A binder at this site must cover exposed hydrophobic side chains while accommodating the glutamates, amides and loop backbone that lie beside them. The target is a carrier domain-containing protein from Phaeobacter, and the binder is a nanobody (VHH).

Target sequence: MTDHQSIVRDALQGIGLGPERVEAALNGSPIYGVSGLLNSLELVQFVTELGEVTRIDPTEFLSVGESGLNTVVSGISSLCGFLETRMCLPEGV

Starting design: QLQLVESGGGLVQAGGSLRLSCTASGSTAVMGWFRQGPGKEREFVAVIVIRTGSTYYVDSVKGRFTISRDNAKNTLYLQMNSLKSEDTAVYYCAALQNGGDSNETYWGKGTRVTVSS

Backbone model:
């Protein structure tokens, strides 16, 4: 059984987020966007880390628009839901 | 304290090219370029993740701009080709310090790019 929260925790820690911000994200604080825990540079680093671990193309986490980086990932629940749908069967299992 | 020094801005005709440079005083985890045009908010242009070499671009510059880095010189480049008047802006170098608090973004002073028709 894949533990998507642990994957997210490891990626946040991997970009150097302190334990308080990691726990805030896991407890439902916004990851990116208004009042988000990550700025645009941290977001890019984070989705690159996630992409390596999950084998998802990092651009799948981002919606890049004319005004800057936008992401469909707004918090832990939606991110874990996205991971569940995209990681289900990367091979022909 | 990470310091970023930009250069390479200037006046150029539409269709022309410029190369921006940004030298960092220390180790960086992520580096990128942002720009602020007249009457606009600062917007993302391009980013490179240093460890992986992964690059990301805003759609309006894809195929025209190339971000790259010389690791030995700790220098970030932005090659800007096929410049358009809408590319006129102050371009800022930004970075996350390697091994520091990841929420601390360092900014350069900016370098002005003016594209004339």
């Amino acid at each position: 059984m894949t533990d998507h929260q642990s994957i997210v925790r490891d990626a946040l820690q991997g970009i150097g987020l302190g334990p308080e911000r990691v726990e805030a994200a896991l407890n439902g604080s916004p990851i990116y966007g208004v009042s988000g825990l990550l700025n645009s540079l941290e977001l890019v680093q984070f989705v690159t880390e996630l992409g390596e671990v999950t084998r998802i193309d990092p651009t799948e986490f981002l919606s890049v628009g004319e005004s800057g980086l936008n992401t469909v990932v707004s918090g832990i629940s939606s991110l874990c839901g996205f991971l569940e749908t995209r990681m289900c069967l990367p091979e022909g299992v | 304290q990470l310091q970023l020094v930009e250069s390479g801005g200037g006046l150029v005709q539409a269709g022309g090219s410029l190369r921006l440079s940004c030298t960092a005083s220390g180790s960086t985890a992520v580096m990128g370029w942002f720009r602020q045009g007249p009457g606009k908010e600062r917007e993302f242009v391009a980013v490179i993740v240093i460890r992986t070499g992964s690059t990301y671009y805003v759609d309006s510059v894809k195929g025209r701009f190339t971000i790259s880095r010389d690791n030995a010189k700790n220098t970030l480049y932005l090659q800007m080709n096929s410049l358009k008047s809408e590319d006129t802006a102050v371009y800022y170098c930004a970075a996350l310090q390697n091994g520091g608090d990841s929420n601390e973004t360092y900014w350069g002073k900016g370098t002005r790019v003016t594209v004339s028709s």

All structures and outcomes here come from computation, with no assay behind them. Residues are numbered sequentially along each chain, not by an antibody scheme. Each variant is compared with the best design so far, and a mutation is carried forward only where stated.

## Round 1: S102->D

Q: Binder S102, in the CDR3 loop, grazes target G16, R21 and E42. Does S102->D weaken or strengthen the predicted grip?

A: It weakens it. The variant cannot be placed reliably on the target. Repulsion from E42 may outweigh any attraction to R21, or the position may need a small, neutral residue.

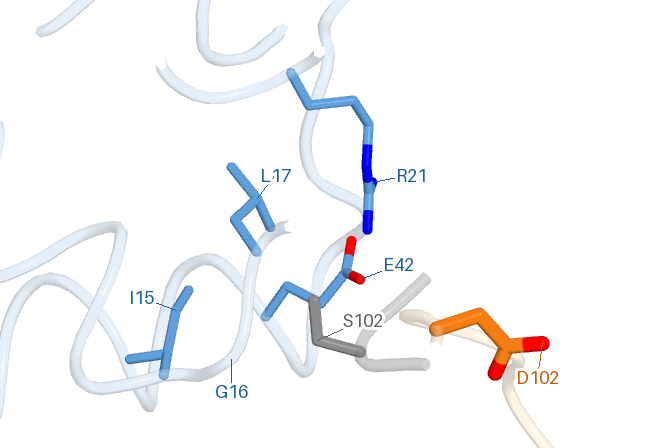
S102->D overlaid on the earlier pose, with the old side chain gray, the new one orange, and target I15, G16, L17, R21 and E42 blue. In every panel, a dashed line is a polar contact in that particular model; only those that persist from model to model count as bonds in the text.

## Round 2: S102->W

Q: The same binder serine lies at the edge of target G16, R21 and E42. Is S102->W expected to improve, impair or maintain binding?

A: It likely impairs it, again with no dependable pose. Since charge and bulk both fare poorly, this spot seems to suit something small and uncharged.

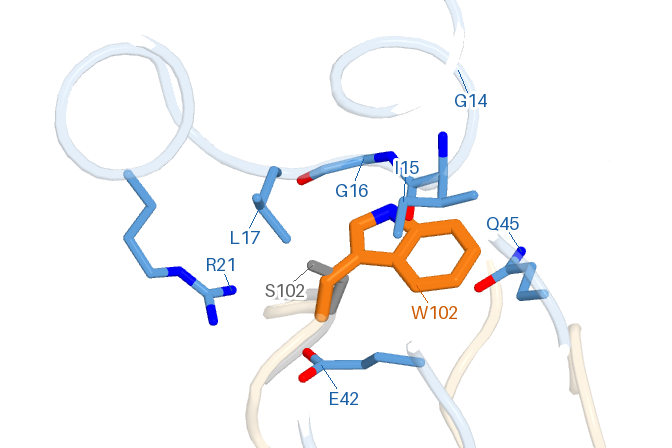
S102->W overlaid on the earlier pose, near target G14 to L17, R21, E42 and Q45.

## Round 3: Y56->L

Q: Binder Y56, just past CDR2, rests against target V44, P58 and L62 and hydrogen-bonds to T48. Does Y56->L enhance predicted binding?

A: No, it is about the same. The binder shifts, leucine meets target L62 and V64, and binder T52 leaves target T48. This hydrophobic patch appears to accept more than one packing arrangement.

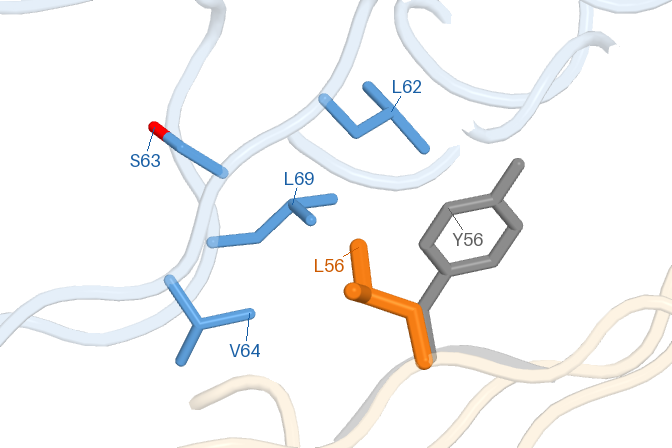
Y56->L with the old binder overlaid on the new pose, beside target L62, S63, V64 and L69.

## Round 4: A95->W

Q: Binder A95, at the base of CDR3, just reaches target L41. Is A95->W enhancing, neutral or detrimental for modelled affinity?

A: Detrimental, and no convincing complex forms. Tryptophan can pack well against leucine, but there is probably too little room here for its rings.

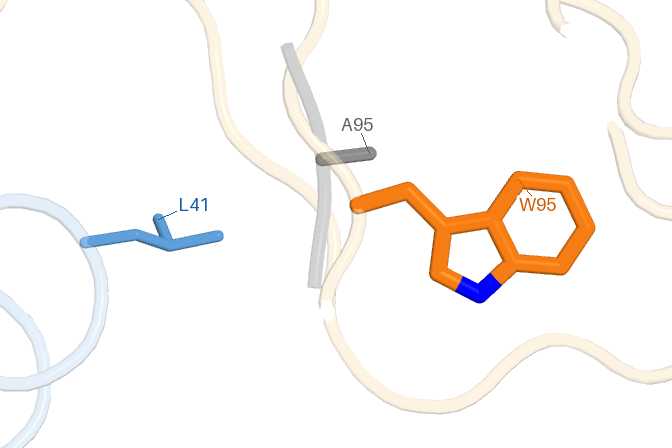
A95->W beside target L41.

## Round 5: G99->R

Q: Binder G99, in CDR3, has no lasting contact with the target. How does G99->R change predicted binding?

A: It boosts it, and the mutation is carried forward. Arginine finds no steady partner either, but its neighbours do. Binder N98 gains hydrogen bonds to target Q45 and the I15 backbone, while binder N103 leaves target R21 and also bonds to that backbone. Replacing a flexible glycine may favor a loop shape that positions these asparagines.

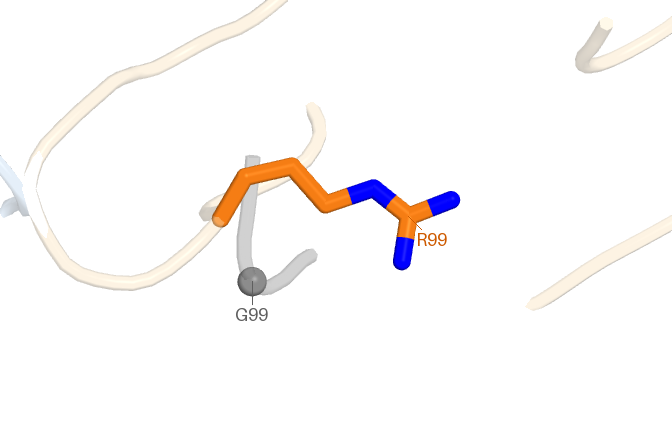
G99->R, with no target residue close enough to be drawn.

## Round 6: N98->L

Q: Binder N98 now hydrogen-bonds to target Q45 and the I15 backbone. Does N98->L loosen or tighten the modelled grip?

A: It loosens it. Leucine leans on I15, but its side chain cannot form hydrogen bonds. The two residues are similar in size, which suggests that the amide is what matters.

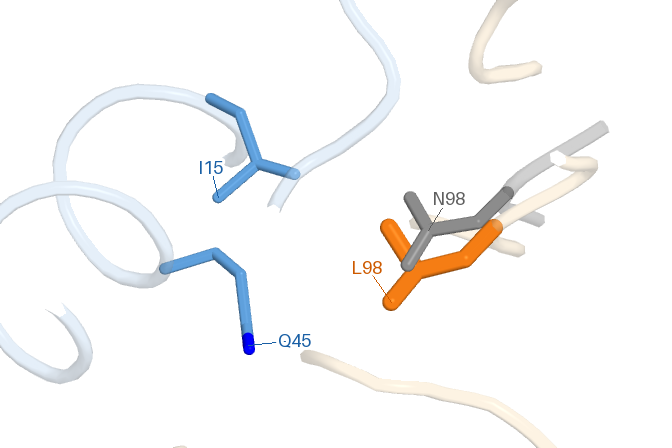
N98->L beside target I15 and Q45.

## Round 7: R51->P

Q: Binder R51, in CDR2, forms salt bridges with target E49 and E52. Would you expect R51->P to improve, impair or maintain binding?

A: It is predicted to impair binding severely, leaving the pose uncertain. Proline removes the positive charge facing the glutamates and also restricts the backbone, so either effect could be responsible.

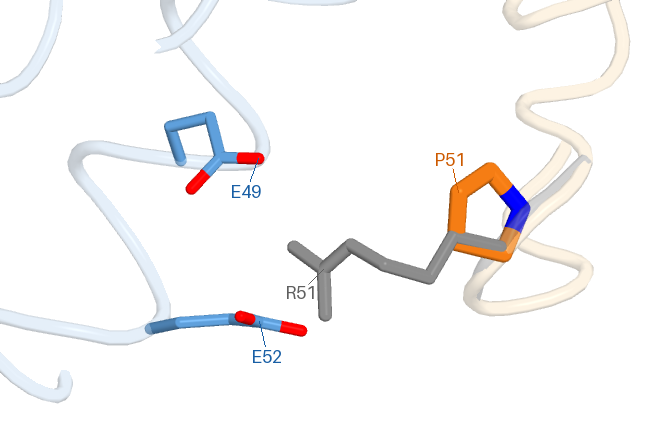
R51->P overlaid on the earlier pose, facing target E49 and E52.

## Round 8: D101->F

Q: Binder D101, in CDR3, brushes the target loop at G16, L17 and G18. Does D101->F enhance computed binding?

A: No, it greatly reduces it, and no reliable pose emerges. The aspartate's faint contacts do not explain so large a loss. Perhaps a bulky hydrophobic ring disturbs the shape of this polar stretch of CDR3.

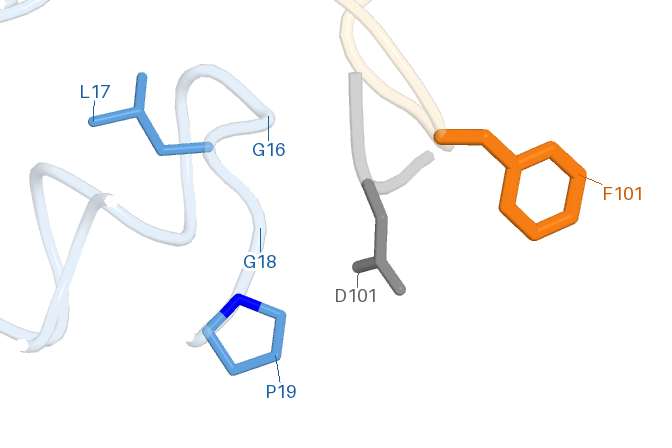
D101->F beside target G16, L17, G18 and P19.

## Round 9: A95->W

Q: With R99 now in the binder, its A95 still only skims target L41. On this background, is A95->W enhancing, neutral or detrimental for predicted affinity?

A: Strongly detrimental, with no trustworthy placement on the target. The change at position 99 has apparently made no room for tryptophan at the base of the loop.

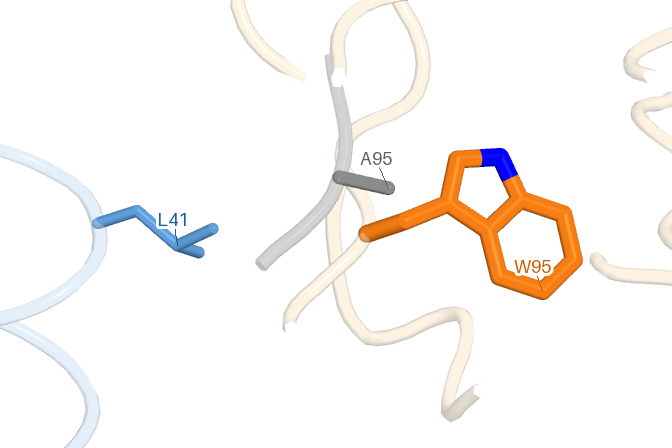
A95->W next to target L41.

## Round 10: N98->S

Q: Binder N98 links target Q45 and the I15 backbone through hydrogen bonds. What does N98->S do to modelled binding?

A: It erodes it sharply, and the pose becomes doubtful. Serine is polar but probably too short to reach the same partners. Together with the leucine result, this suggests that the position needs both reach and hydrogen bonding.

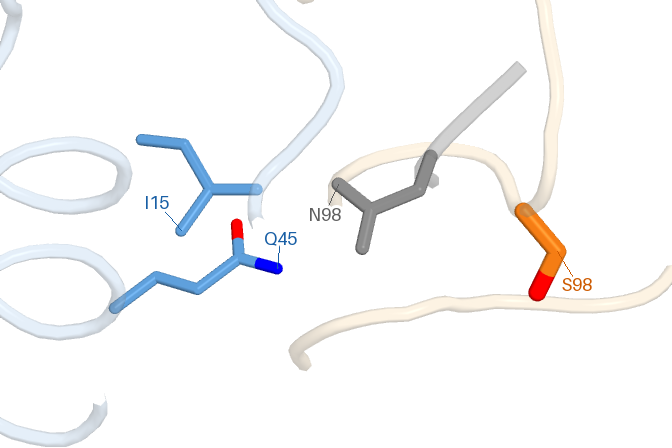
N98->S beside target I15 and Q45.

## Round 11: S54->F

Q: Binder S54, in CDR2, makes only glancing contact with target T48. Does S54->F weaken or strengthen the predicted grip?

A: It strengthens it greatly, and the mutation is kept. The ring lies against target V44, P58, T59 and L62, probably burying a largely nonpolar surface that serine could not cover. Binder Y56 gives up target P58 and, along with binder F44, gains contact with target L69. Binder N103 also settles against target E42.

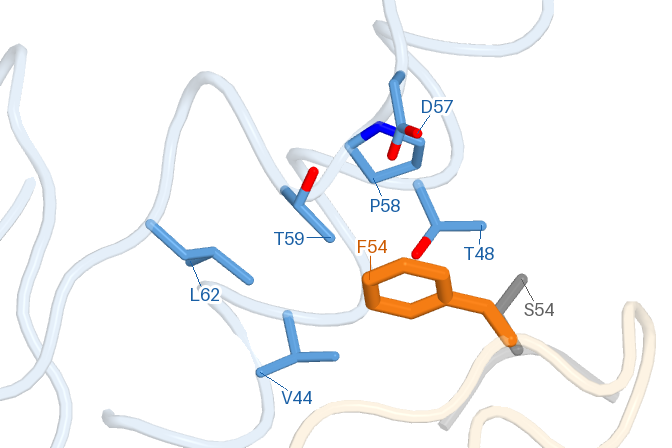
S54->F among target V44, T48, D57, P58, T59 and L62.

## Round 12: T105->N

Q: Binder T105, late in CDR3, hydrogen-bonds to target N39. Is T105->N expected to improve, impair or maintain binding?

A: It likely maintains it, so threonine stays. Asparagine preserves the bond and adds contact with target L41. Binder V49 reaches target V44, and binder D101 gains a hydrogen bond to the target G18 backbone and a salt bridge with R21. However, binder N103 loses its bond to the target I15 backbone, and these changes may cancel out.

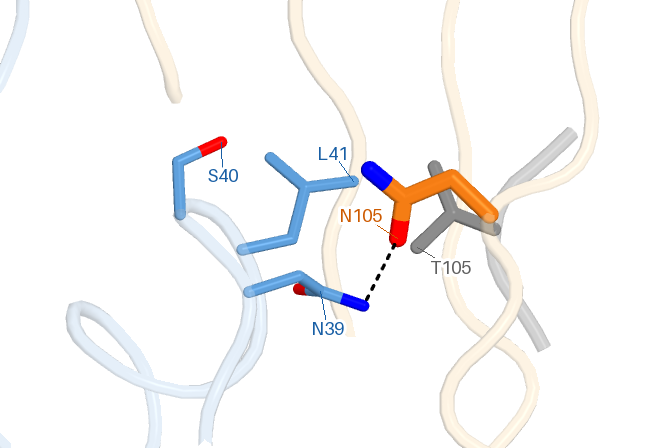
T105->N beside target N39, S40 and L41.

## Round 13: V30->L

Q: Binder V30, in CDR1, sits against L41 and Q45 on a target helix. Does V30->L enhance predicted binding?

A: No, it reduces it by a large margin, even though leucine keeps those contacts and adds target V44. Binder Y56 loses target T59 and L69, and binder F44 trades target L69 for S40. The longer side chain may act as a wedge that disturbs packing elsewhere.

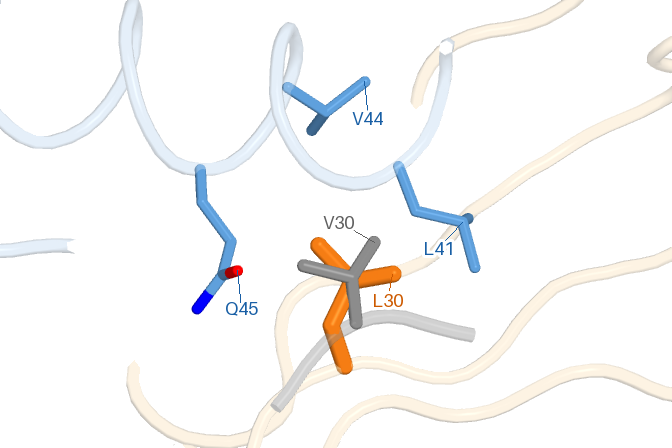
V30->L against target L41, V44 and Q45.

## Round 14: F54->L

Q: Binder F54 covers target V44, P58, T59 and L62. Is F54->L enhancing, neutral or detrimental for computed affinity?

A: Highly detrimental, and the variant has no well-defined pose. With serine and leucine each far behind phenylalanine, the patch seems to need a broad, flat ring as well as hydrophobicity.

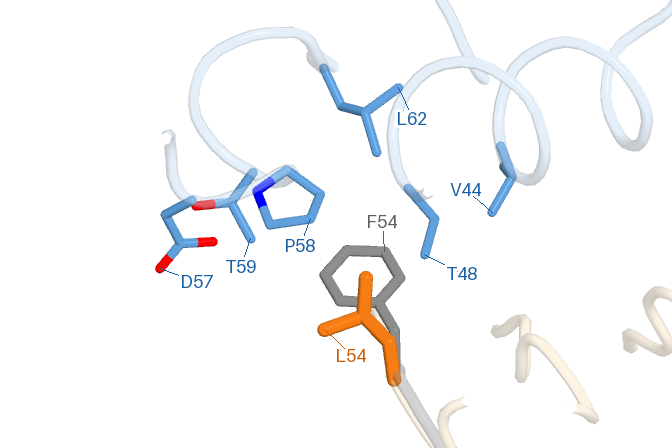
F54->L overlaid on the earlier pose, among target V44, T48, D57, P58, T59 and L62.

## Round 15: A29->S

Q: Binder A29, in CDR1, lightly touches target Q45. How does A29->S change predicted binding?

A: It boosts it, and the mutation joins the best design so far. Serine touches Q45 just as lightly, so the contacts do not explain the gain.

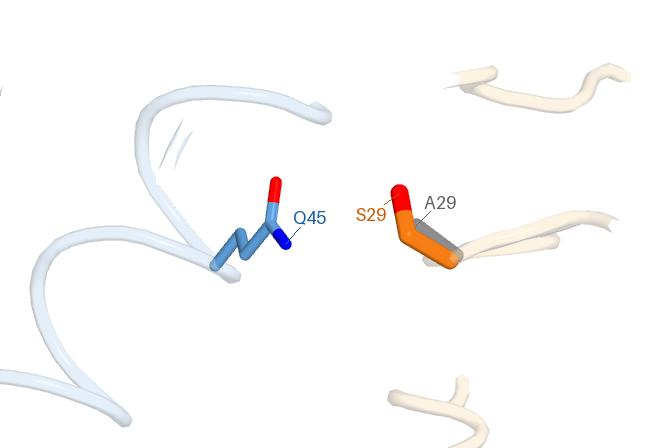
A29->S near target Q45.

## Round 16: T52->Y

Q: Binder T52, in CDR2, rests on target T48. Does T52->Y weaken or strengthen the modelled grip?

A: Neither, it is essentially unchanged, and threonine stays. Tyrosine lies along target T48, E49 and E52 and hydrogen-bonds to E49, while the backbone of binder D101 bonds to target R21. Binder R51 loses its salt bridge with target E52, which may offset those gains.

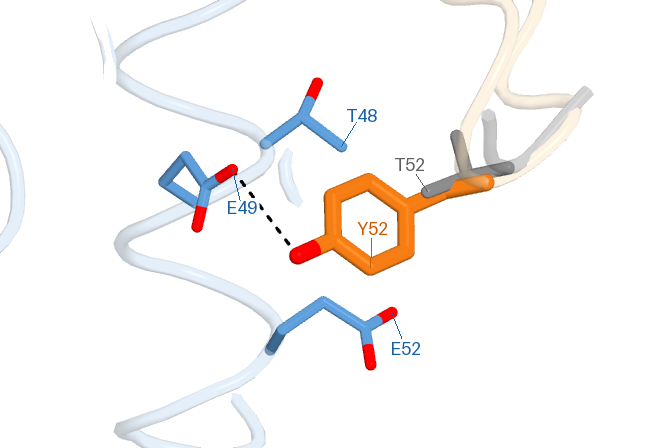
Binder T52->Y beside target T48, E49 and E52.

## Round 17: N103->D

Q: Binder N103, in CDR3, lies against target E42 and hydrogen-bonds to it and to the I15 backbone. Is N103->D expected to improve, impair or maintain binding?

A: It likely impairs it. Aspartate contacts target R21 instead, and binder N98 loses its bonds to target I15 and Q45. A carboxylate cannot donate hydrogen bonds as the amide can, and repulsion from E42 probably helps displace the loop.

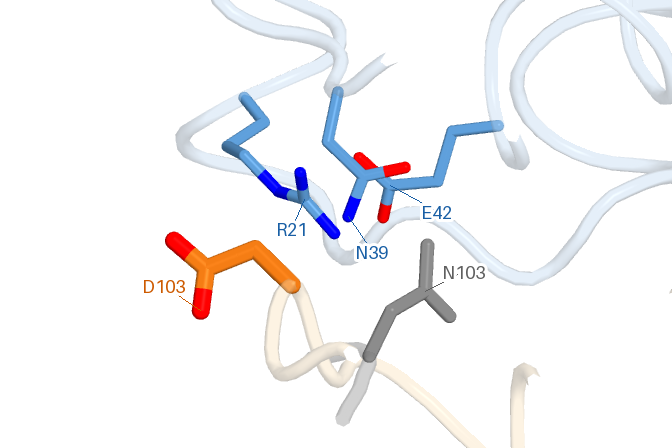
N103->D with the old binder overlaid on the new pose, near target R21, N39 and E42.

## The best design and what the target wants

The best design overall carries A29->S/S54->F/G99->R. It is predicted to bind far better than the start, and its interface is modelled with confidence.

Final design: QLQLVESGGGLVQAGGSLRLSCTASGSTSVMGWFRQGPGKEREFVAVIVIRTGFTYYVDSVKGRFTISRDNAKNTLYLQMNSLKSEDTAVYYCAALQNRGDSNETYWGKGTRVTVSS

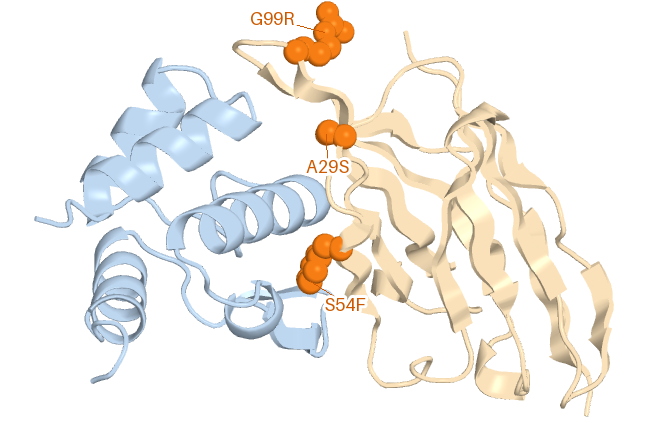
The whole final complex, with the target pale blue, the binder pale orange, and the side chains changed by A29->S/S54->F/G99->R as orange spheres.

The predictions favor a closely fitted hydrophobic centre. Binder position 54 does best with an aromatic ring over target V44, P58, T59 and L62, while binder F44 and Y56 extend the cover to target V64 and L69. Binder V30, F34 and L96 surround target L41, where extra bulk is disfavored, whether leucine at binder position 30 or tryptophan at 95.

Around that centre, the predictions favor matched polar groups: binder R51 facing target E49 and E52, the amides of binder N98 and N103 bonding to target Q45, E42 and the I15 backbone, and a hydrogen-bonding residue at binder position 105 for target N39. They also prefer binder R99 and S29, although neither makes much direct contact.

Binder positions 52, 56 and 105 tolerate the alternatives tried, without predicted benefit. The binder changes to avoid are proline at 51, a smaller side chain at 54, loss of the amide at 98 or 103, large rings at 101 or 102, and added negative charge near target E42.